# Side-chain changes in a minibinder against an archaeal enamine/imine deaminase

A helical glutamate, followed directly by a tyrosine and flanked by neighboring loops, marks the site considered here. The target is an enamine/imine deaminase from unclassified Candidatus Heimdallarchaeota, possibly one domain of it, and the binder has 85 residues. All structures and binding effects below are computed predictions, and none is an experimental measurement.

Target sequence: MLEVIKSDKGSPPGGHYSQGIKVGNFLFTAGQVPVDPITKKVVNGSIENETHQVMKNLAGVAEAAGTSLSNTVKTTVFLTDMRYFNGFNKVYAEYYPINPPARSTVMVGPLLRDVHIEIEAIIYIPYI

Starting binder: MKKKTLLFKELGKNKKTGIRAFALLQVVETKDGKKYFVIKQLIKKDGEKPVVIYNQPLEAKDEEEAIKKFEEFVREMREYYRRRQ

The predicted pose of the binder on its target:
Amino acid sequence: MLEVIKSDKGSPPGGHYSQGIKVGNFLFTAGQVPVDPITKKVVNGSIENETHQVMKNLAGVAEAAGTSLSNTVKTTVFLTDMRYFNGFNKVYAEYYPINPPARSTVMVGPLLRDVHIEIEAIIYIPYI
Amino acid sequence: MKKKTLLFKELGKNKKTGIRAFALLQVVETKDGKKYFVIKQLIKKDGEKPVVIYNQPLEAKDEEEAIKKFEEFVREMREYYRRRQ
Repeated sequence: MLEVIKSDKGSPPGGHYSQGIKVGNFLFTAGQVPVDPITKKVVNGSIENETHQVMKNLAGVAEAAGTSLSNTVKTTVFLTDMRYFNGFNKVYAEYYPINPPARSTVMVGPLLRDVHIEIEAIIYIPYI
Repeated sequence: MKKKTLLFKELGKNKKTGIRAFALLQVVETKDGKKYFVIKQLIKKDGEKPVVIYNQPLEAKDEEEAIKKFEEFVREMREYYRRRQ
């Protein structure tokens, strides 16, 4: 049975989709973007700042589903320019110091609201 | 459910990002009186609320074993953060 996950700490949905869907022991998140969930504004200044905000939003969705980033199975990372890779990766690693998840990182065209990174995740939910 | 923090330790700071990391050991008591232990890891950027990035049950028969395992976790993570300087 599907459960819709909503969190005031995740990227606010900008369209017709759920922030996350829980089915069985897995959470499937929408792509998280560097939007501050409190102010609703885009976080600017650097790929590092954007990545911090994305990872915080992802952690918020995980928390709402009863799990944590430490149970992440897979991330998919969308960057608008691969020159951002090192800055992104440095910050991303702070959120996964232990057993980092499987990952795909790909270059895409422009993302909405002139952000430069978006991340979606599949996260295991170990509790009943 | 009741939660109690038994230990709280700083793990380190990444000087390139300014992010500080911490670990805590909690004991959780269920409504039926059973207890289990949890290790959490948090990171904190200056001026922001901490973010829980690790939250896992810790298998231990009693508090003494939980503390021993937690201190081993802390030692390993402090080495991890030391290398990232």

Initially, binder Asn14 hydrogen-bonds to that glutamate, target Glu94. The binder's fourth strand runs along target Ser68 and Ser70, while its helix covers target Pro97 and Ile98. Each variant is made from, and compared with, the running best.

## Ile19→Phe

This change is predicted to boost binding and becomes the running best. On the binder's second strand, both side chains rest against target His52 and Glu94, but the broader ring probably fills the space more fully. Binder Glu48 also gains a hydrogen bond to target His52.

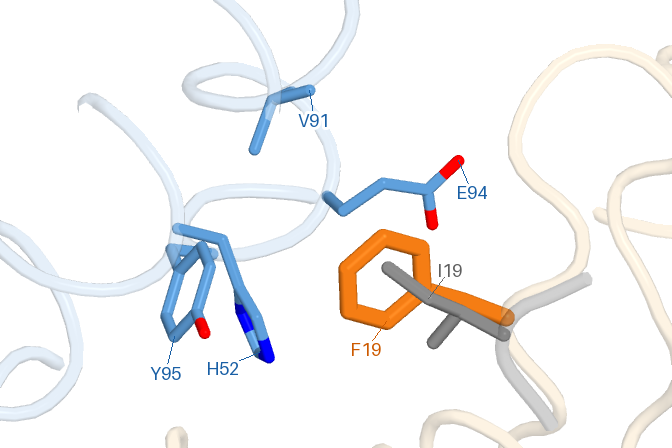
Ile19→Phe beside target His52, Val91, Glu94 and Tyr95, with the old side chain gray, the new one orange and target residues blue. Dashes in these pictures mark polar contacts in a single prediction; some don't hold up in repeat predictions, and the text doesn't count them.

## Lys45→Asn

The variant is predicted to bind worse and is dropped. The binder's loop lysine lies against target His52, whereas asparagine, presumably too short, makes no lasting contact. Nearby packing also shifts: binder Leu42 replaces Ile43 against target Glu94 and Tyr95.

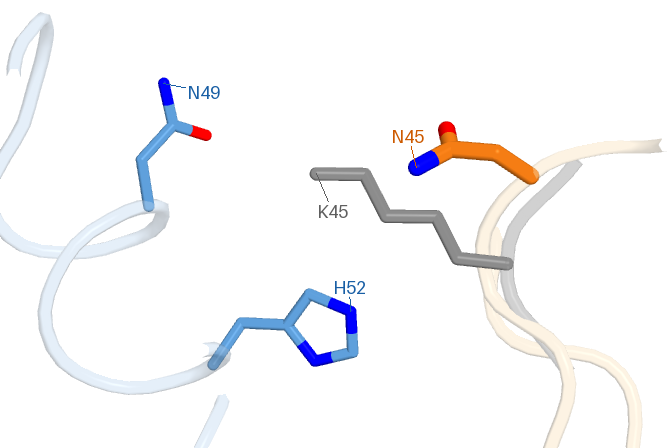
Lys45→Asn with target Asn49 and His52.

## Glu48→Leu + Val51→Glu + Ile53→Val

Predicted binding is greatly diminished, and the set is rejected. No reliable bound arrangement emerges, so only the former contacts offer clues. Leucine cannot reproduce the salt bridge from binder loop residue Glu48 to target Lys56. On the fourth strand, the other changes put a charge and a smaller side chain where nonpolar residues met target Tyr95.

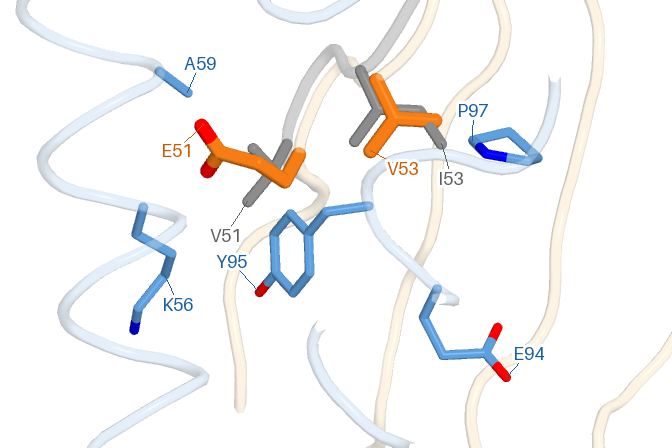
Ile53→Val and Val51→Glu near target Lys56, Tyr95 and Pro97.

## Phe19→Gly + Glu48→Gly + Met77→Ile + Tyr80→Arg

This combination is predicted to be strongly deleterious and is discarded. The binder's placement is too uncertain to assign new contacts. The glycines remove side chains that met target His52, while the helix changes alter both residues that covered target Pro97. Any of these could contribute.

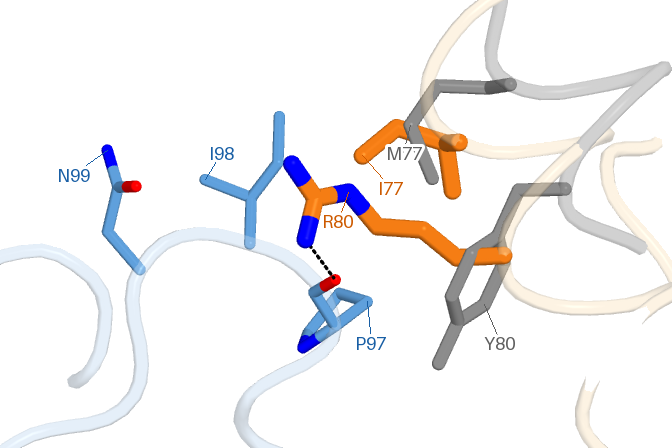
Tyr80→Arg and Met77→Ile near target Pro97, Ile98 and Asn99.

## Lys13→Phe + Lys16→Glu + Met77→Tyr

Together these changes are predicted to be beneficial, and all enter the running best. Binder loop residue 16, which only grazed target Lys90, now forms a salt bridge with it, replacing like charges with opposite ones. On the helix, Tyr77 covers target Pro97 and Ile98 as methionine did, and binder Tyr80 gains a hydrogen bond to the Pro97 backbone. Binder position 13 makes no lasting contact either way. The individual contributions are unresolved.

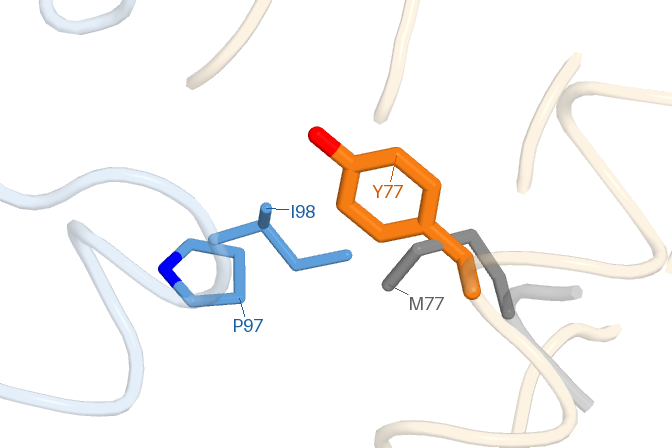
Met77→Tyr beside target Pro97 and Ile98.

## Tyr77→Lys

Lysine is predicted to diminish binding, so tyrosine stays. The new side chain reaches target Ile98 but not Pro97, and binder Glu76 loses contact with Ile98. A flexible, charged chain is probably a poorer cover for this nonpolar loop than a ring.

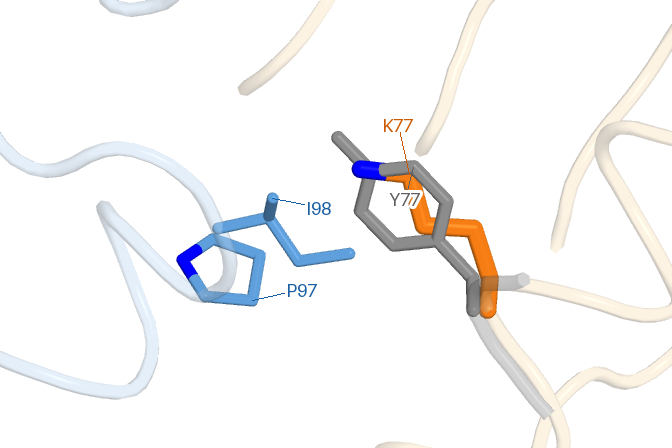
Tyr77→Lys beside target Pro97 and Ile98.

## Thr17→Ile + Ile43→Val + Lys45→Leu + Val52→Ala

The resulting design is predicted to bind much worse and is set aside. Lacking a hydroxyl, binder loop residue 17 loses its hydrogen bond to target Glu94, and the shorter Val43 on the third strand no longer reaches that glutamate. Binder Leu45 still meets target His52, and Ala52 still brushes target Ala59. Binder Asn55 and Gln56 also lose hydrogen bonds to target Ser70, so the damage may be distributed.

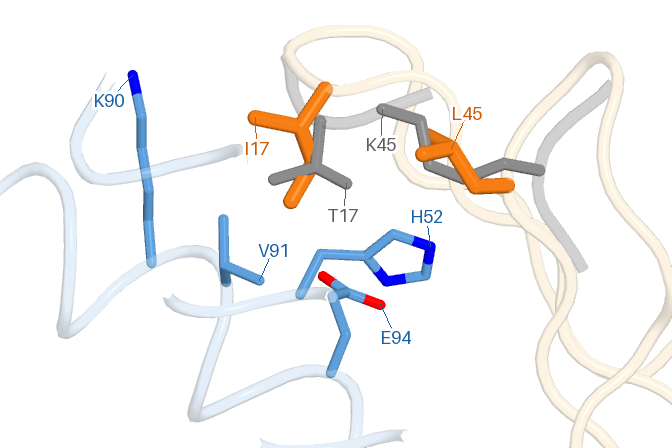
Thr17→Ile and Lys45→Leu with target His52, Lys90, Val91 and Glu94.

## Phe19→Trp + Glu48→Asp + Gln56→Ser + Glu76→Leu

These changes are predicted to diminish binding sharply and are not kept. In the running best, binder Phe19 now touches target Val91 and Tyr95 as well as His52 and Glu94; tryptophan, perhaps too bulky, retains only the latter pair. Shortening binder Glu48 costs the salt bridge to target Lys56, and shortening Gln56 on the fourth strand costs hydrogen bonds to target Ser70 and Asn71. Binder Leu76 keeps the helix's contact with target Ile98.

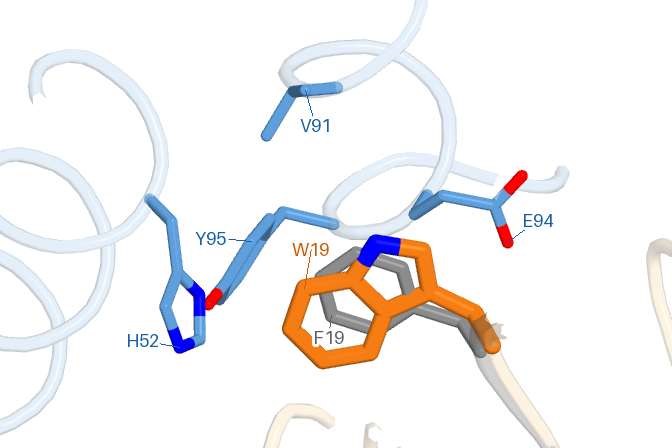
Phe19→Trp among target His52, Val91, Glu94 and Tyr95.

## Phe19→Val + Tyr77→Glu + Arg84→Ile

A strongly deleterious effect is predicted, and the running best stands. Binder Val19 reaches only target Glu94, while Glu77 loses target Pro97. Further along the binder helix, isoleucine cannot replace the salt bridge from Arg84 to target Glu94. Nonpolar coverage and charge pairing thus recede together.

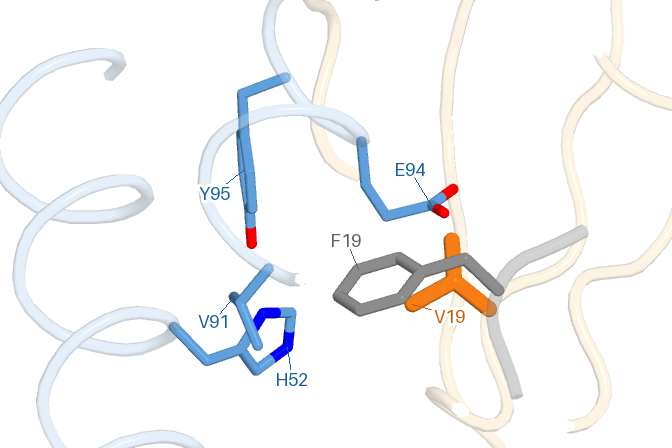
Phe19→Val among target His52, Val91, Glu94 and Tyr95.

## Asn14→Ser

The change is predicted to be neutral and is not adopted. Serine on the binder's first strand preserves the hydrogen bond to target Glu94 without asparagine's additional packing. The salt bridge from binder Glu16 to target Lys90 also disappears, suggesting that it contributes little.

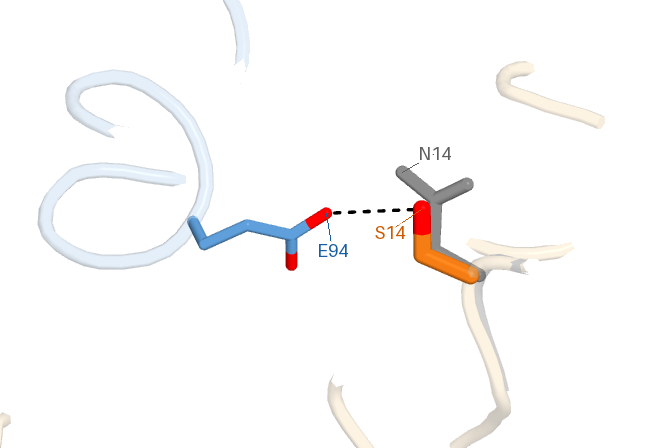
Asn14→Ser beside target Glu94.

## Glu48→Gln + Gln56→Arg + Tyr77→Ser

This variant is predicted to bind far worse and is abandoned. Binder Gln48 hydrogen-bonds to target His52 and Lys56 but lacks the charge for a salt bridge. Binder Arg56 gives up the bonds to target Ser70 and Asn71, and the small Ser77 leaves target Pro97 and Ile98. With separate regions affected, no single cause stands out.

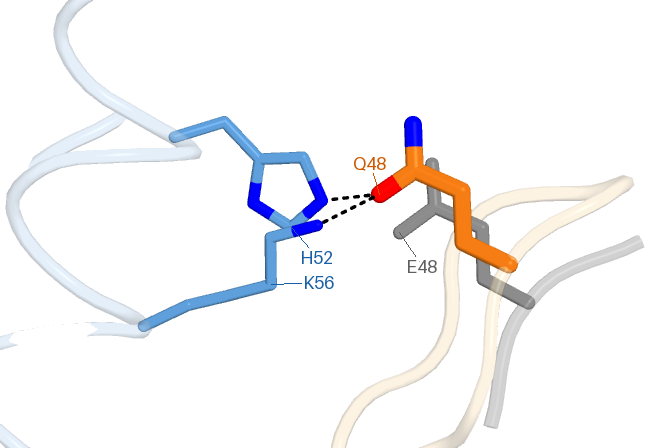
Glu48→Gln with target His52 and Lys56.

## Gln56→Asn

Predicted binding is essentially unchanged, and the running best keeps glutamine. The binder's shorter amide still hydrogen-bonds to target Ser70 and Asn71. Binder Asn55 loses its backbone hydrogen bond to Ser70, apparently at little cost.

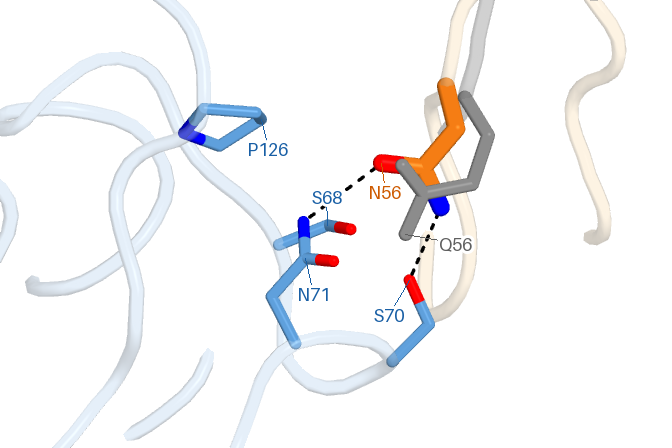
Gln56→Asn near target Ser68, Ser70, Asn71 and Pro126.

## Asn14→Ser + Val38→Ala + Gln56→Asn + Arg82→Ala

The combination is predicted to bind better and becomes the running best. Binder Ser14 and Asn56, each neutral alone, keep their hydrogen bonds. Positions 38 and 82, on the binder's third strand and helix, have no persistent target contact before or after. Binder Pro57 newly meets target Ile128, which may reflect a small repositioning, but the contacts do not identify the change responsible.

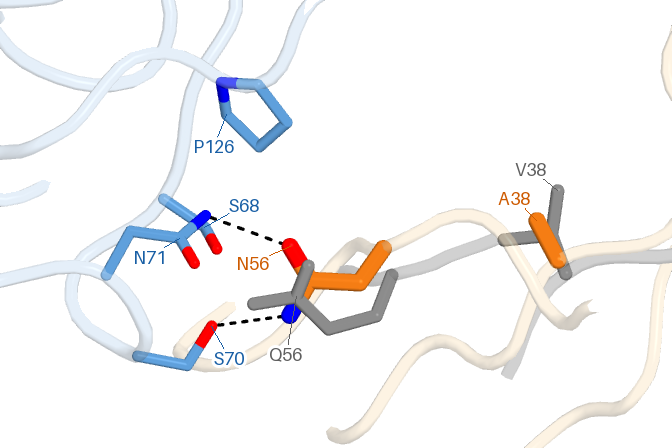
Gln56→Asn and Val38→Ala, with target Ser68, Ser70, Asn71 and Pro126.

## Glu16→Ser + Ile53→Val + Tyr54→Phe + Glu76→Leu

This set is predicted to be deleterious and is not retained. Binder Val53 keeps the backbone pairing with target Ser70 but falls short of Pro97, and Ser16 scarcely reaches target Lys90. Binder Phe54 and Leu76 preserve contacts with target Ser70 and Ile98, respectively. Binder Tyr36 and Pro57 both lose target Ile128, so thinner packing is a plausible cause.

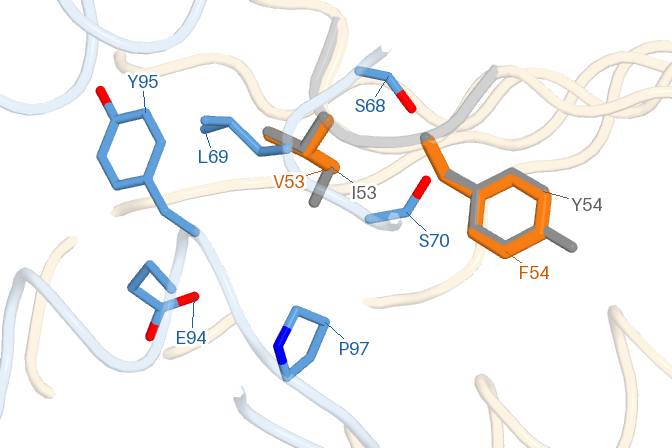
Ile53→Val and Tyr54→Phe near target Ser70, Tyr95 and Pro97.

## Val52→Leu + Ile53→Val + Tyr54→Phe

These adjacent changes on the binder's fourth strand are predicted to diminish binding and are rejected. The larger Leu52 still only skims target Ala59, Phe54 stays against target Ser70, and Val53 again loses target Pro97. Binder Tyr80 also loses its hydrogen bond to the Pro97 backbone, suggesting a looser fit around that proline.

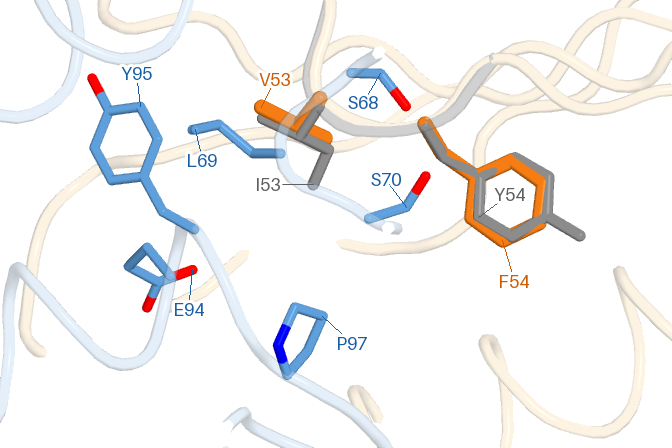
Ile53→Val and Tyr54→Phe along target Ser68, Leu69, Ser70, Tyr95 and Pro97.

## Gln41→Asn + Lys45→Leu + Val52→Ile + Tyr54→Phe

The design is predicted to bind worse, leaving the running best in place. The changed residues keep their contacts, including the marginal one from the binder's third-strand position 41 to target Pro97, so these do not explain the result. Binder Tyr80 again loses its hydrogen bond. Tyr54→Phe is shared with the previous two variants but is not tested alone.

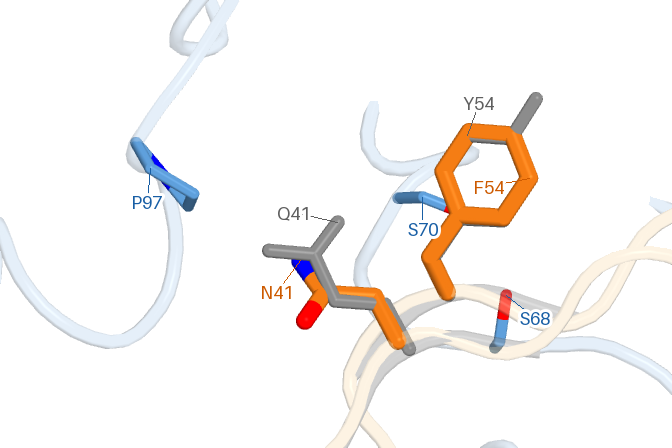
Tyr54→Phe and Gln41→Asn near target Ser68, Ser70 and Pro97.

## Phe19→Leu

Leucine is predicted to be deleterious, and phenylalanine remains. The smaller side chain keeps target Glu94 but loses His52 and Tyr95, while binder Ile43, Glu48 and Val51 each lose packing nearby. Hydrophobicity alone therefore seems insufficient here, and the ring may also support its neighbors.

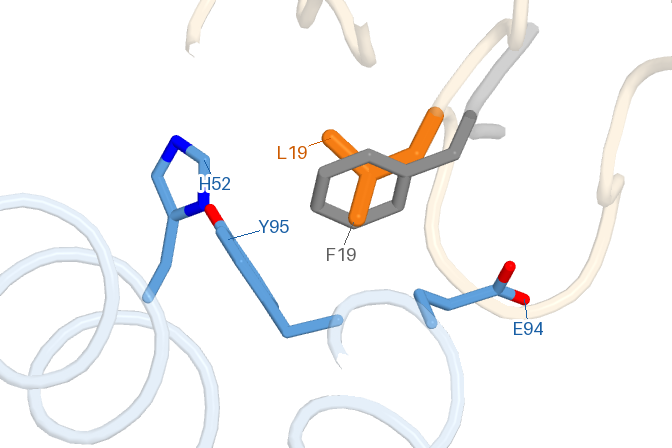
Phe19→Leu beside target His52, Glu94 and Tyr95.

## Glu16→Met + Glu48→Phe + Asn55→Tyr + Tyr81→Ser

Binding is predicted to be much worse, and none of these changes is kept. Binder Phe48 rests on target His52 but can supply neither the hydrogen bond to it nor the salt bridge to target Lys56, a likely cost. Binder Met16 still meets target Lys90, and Tyr55 keeps a backbone hydrogen bond to target Ser68. On the binder helix, Ser81 forfeits slight contacts with target Glu94 and Pro97.

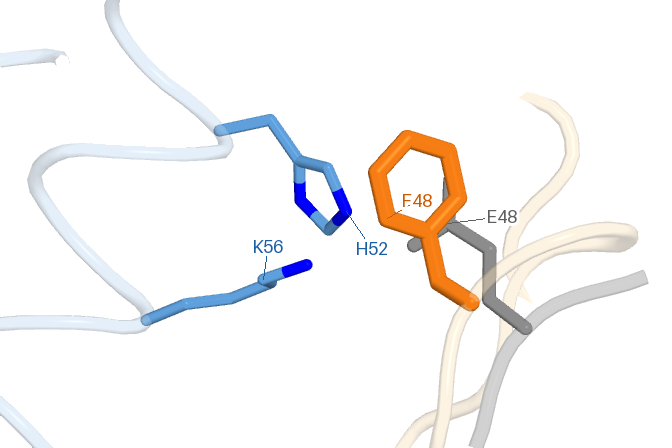
Glu48→Phe with target His52 and Lys56.

## The final design

The overall best carries Lys13→Phe + Asn14→Ser + Lys16→Glu + Ile19→Phe + Val38→Ala + Gln56→Asn + Met77→Tyr + Arg82→Ala. It is predicted to bind far better than the starting design, with a confidently modelled interface.

Final binder: MKKKTLLFKELGFSKETGFRAFALLQVVETKDGKKYFAIKQLIKKDGEKPVVIYNNPLEAKDEEEAIKKFEEFVREYREYYARRQ

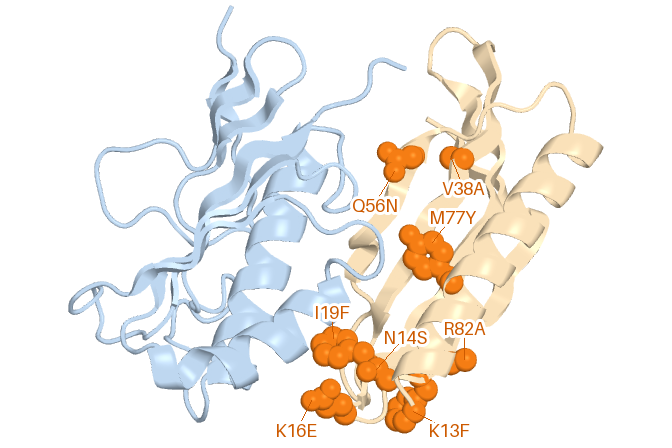
The final complex, with the target pale blue, the binder pale orange and side chains that differ from the start as orange spheres.

## What the predictions favor at this site

Single changes give the clearest guidance. The predictions favor phenylalanine at binder position 19, against target His52, Glu94 and Tyr95, over isoleucine or leucine. They prefer tyrosine to lysine at binder position 77, over target Pro97 and Ile98, and lysine to asparagine at position 45, beside target His52. Target Glu94 accepts serine or asparagine at binder position 14, and target Ser70 and Asn71 accept either amide at position 56.

Other preferences rest on combined changes and are less certain. Binder Glu48 supplies both reach and negative charge for target Lys56, and every variant replacing it is predicted to bind much worse. The favored design also offers target Glu94 a hydroxyl from Thr17 and a positive charge from Arg84. It holds Ile53 and Tyr80 against target Pro97 and Tyr54 against target Ser70, with the fourth strand's backbone paired to that serine.

Overall, the predictions argue against shrinking the side chains over target Tyr95 and Pro97, placing charges on that nonpolar patch, or removing the polar partners of target Lys56 and Glu94.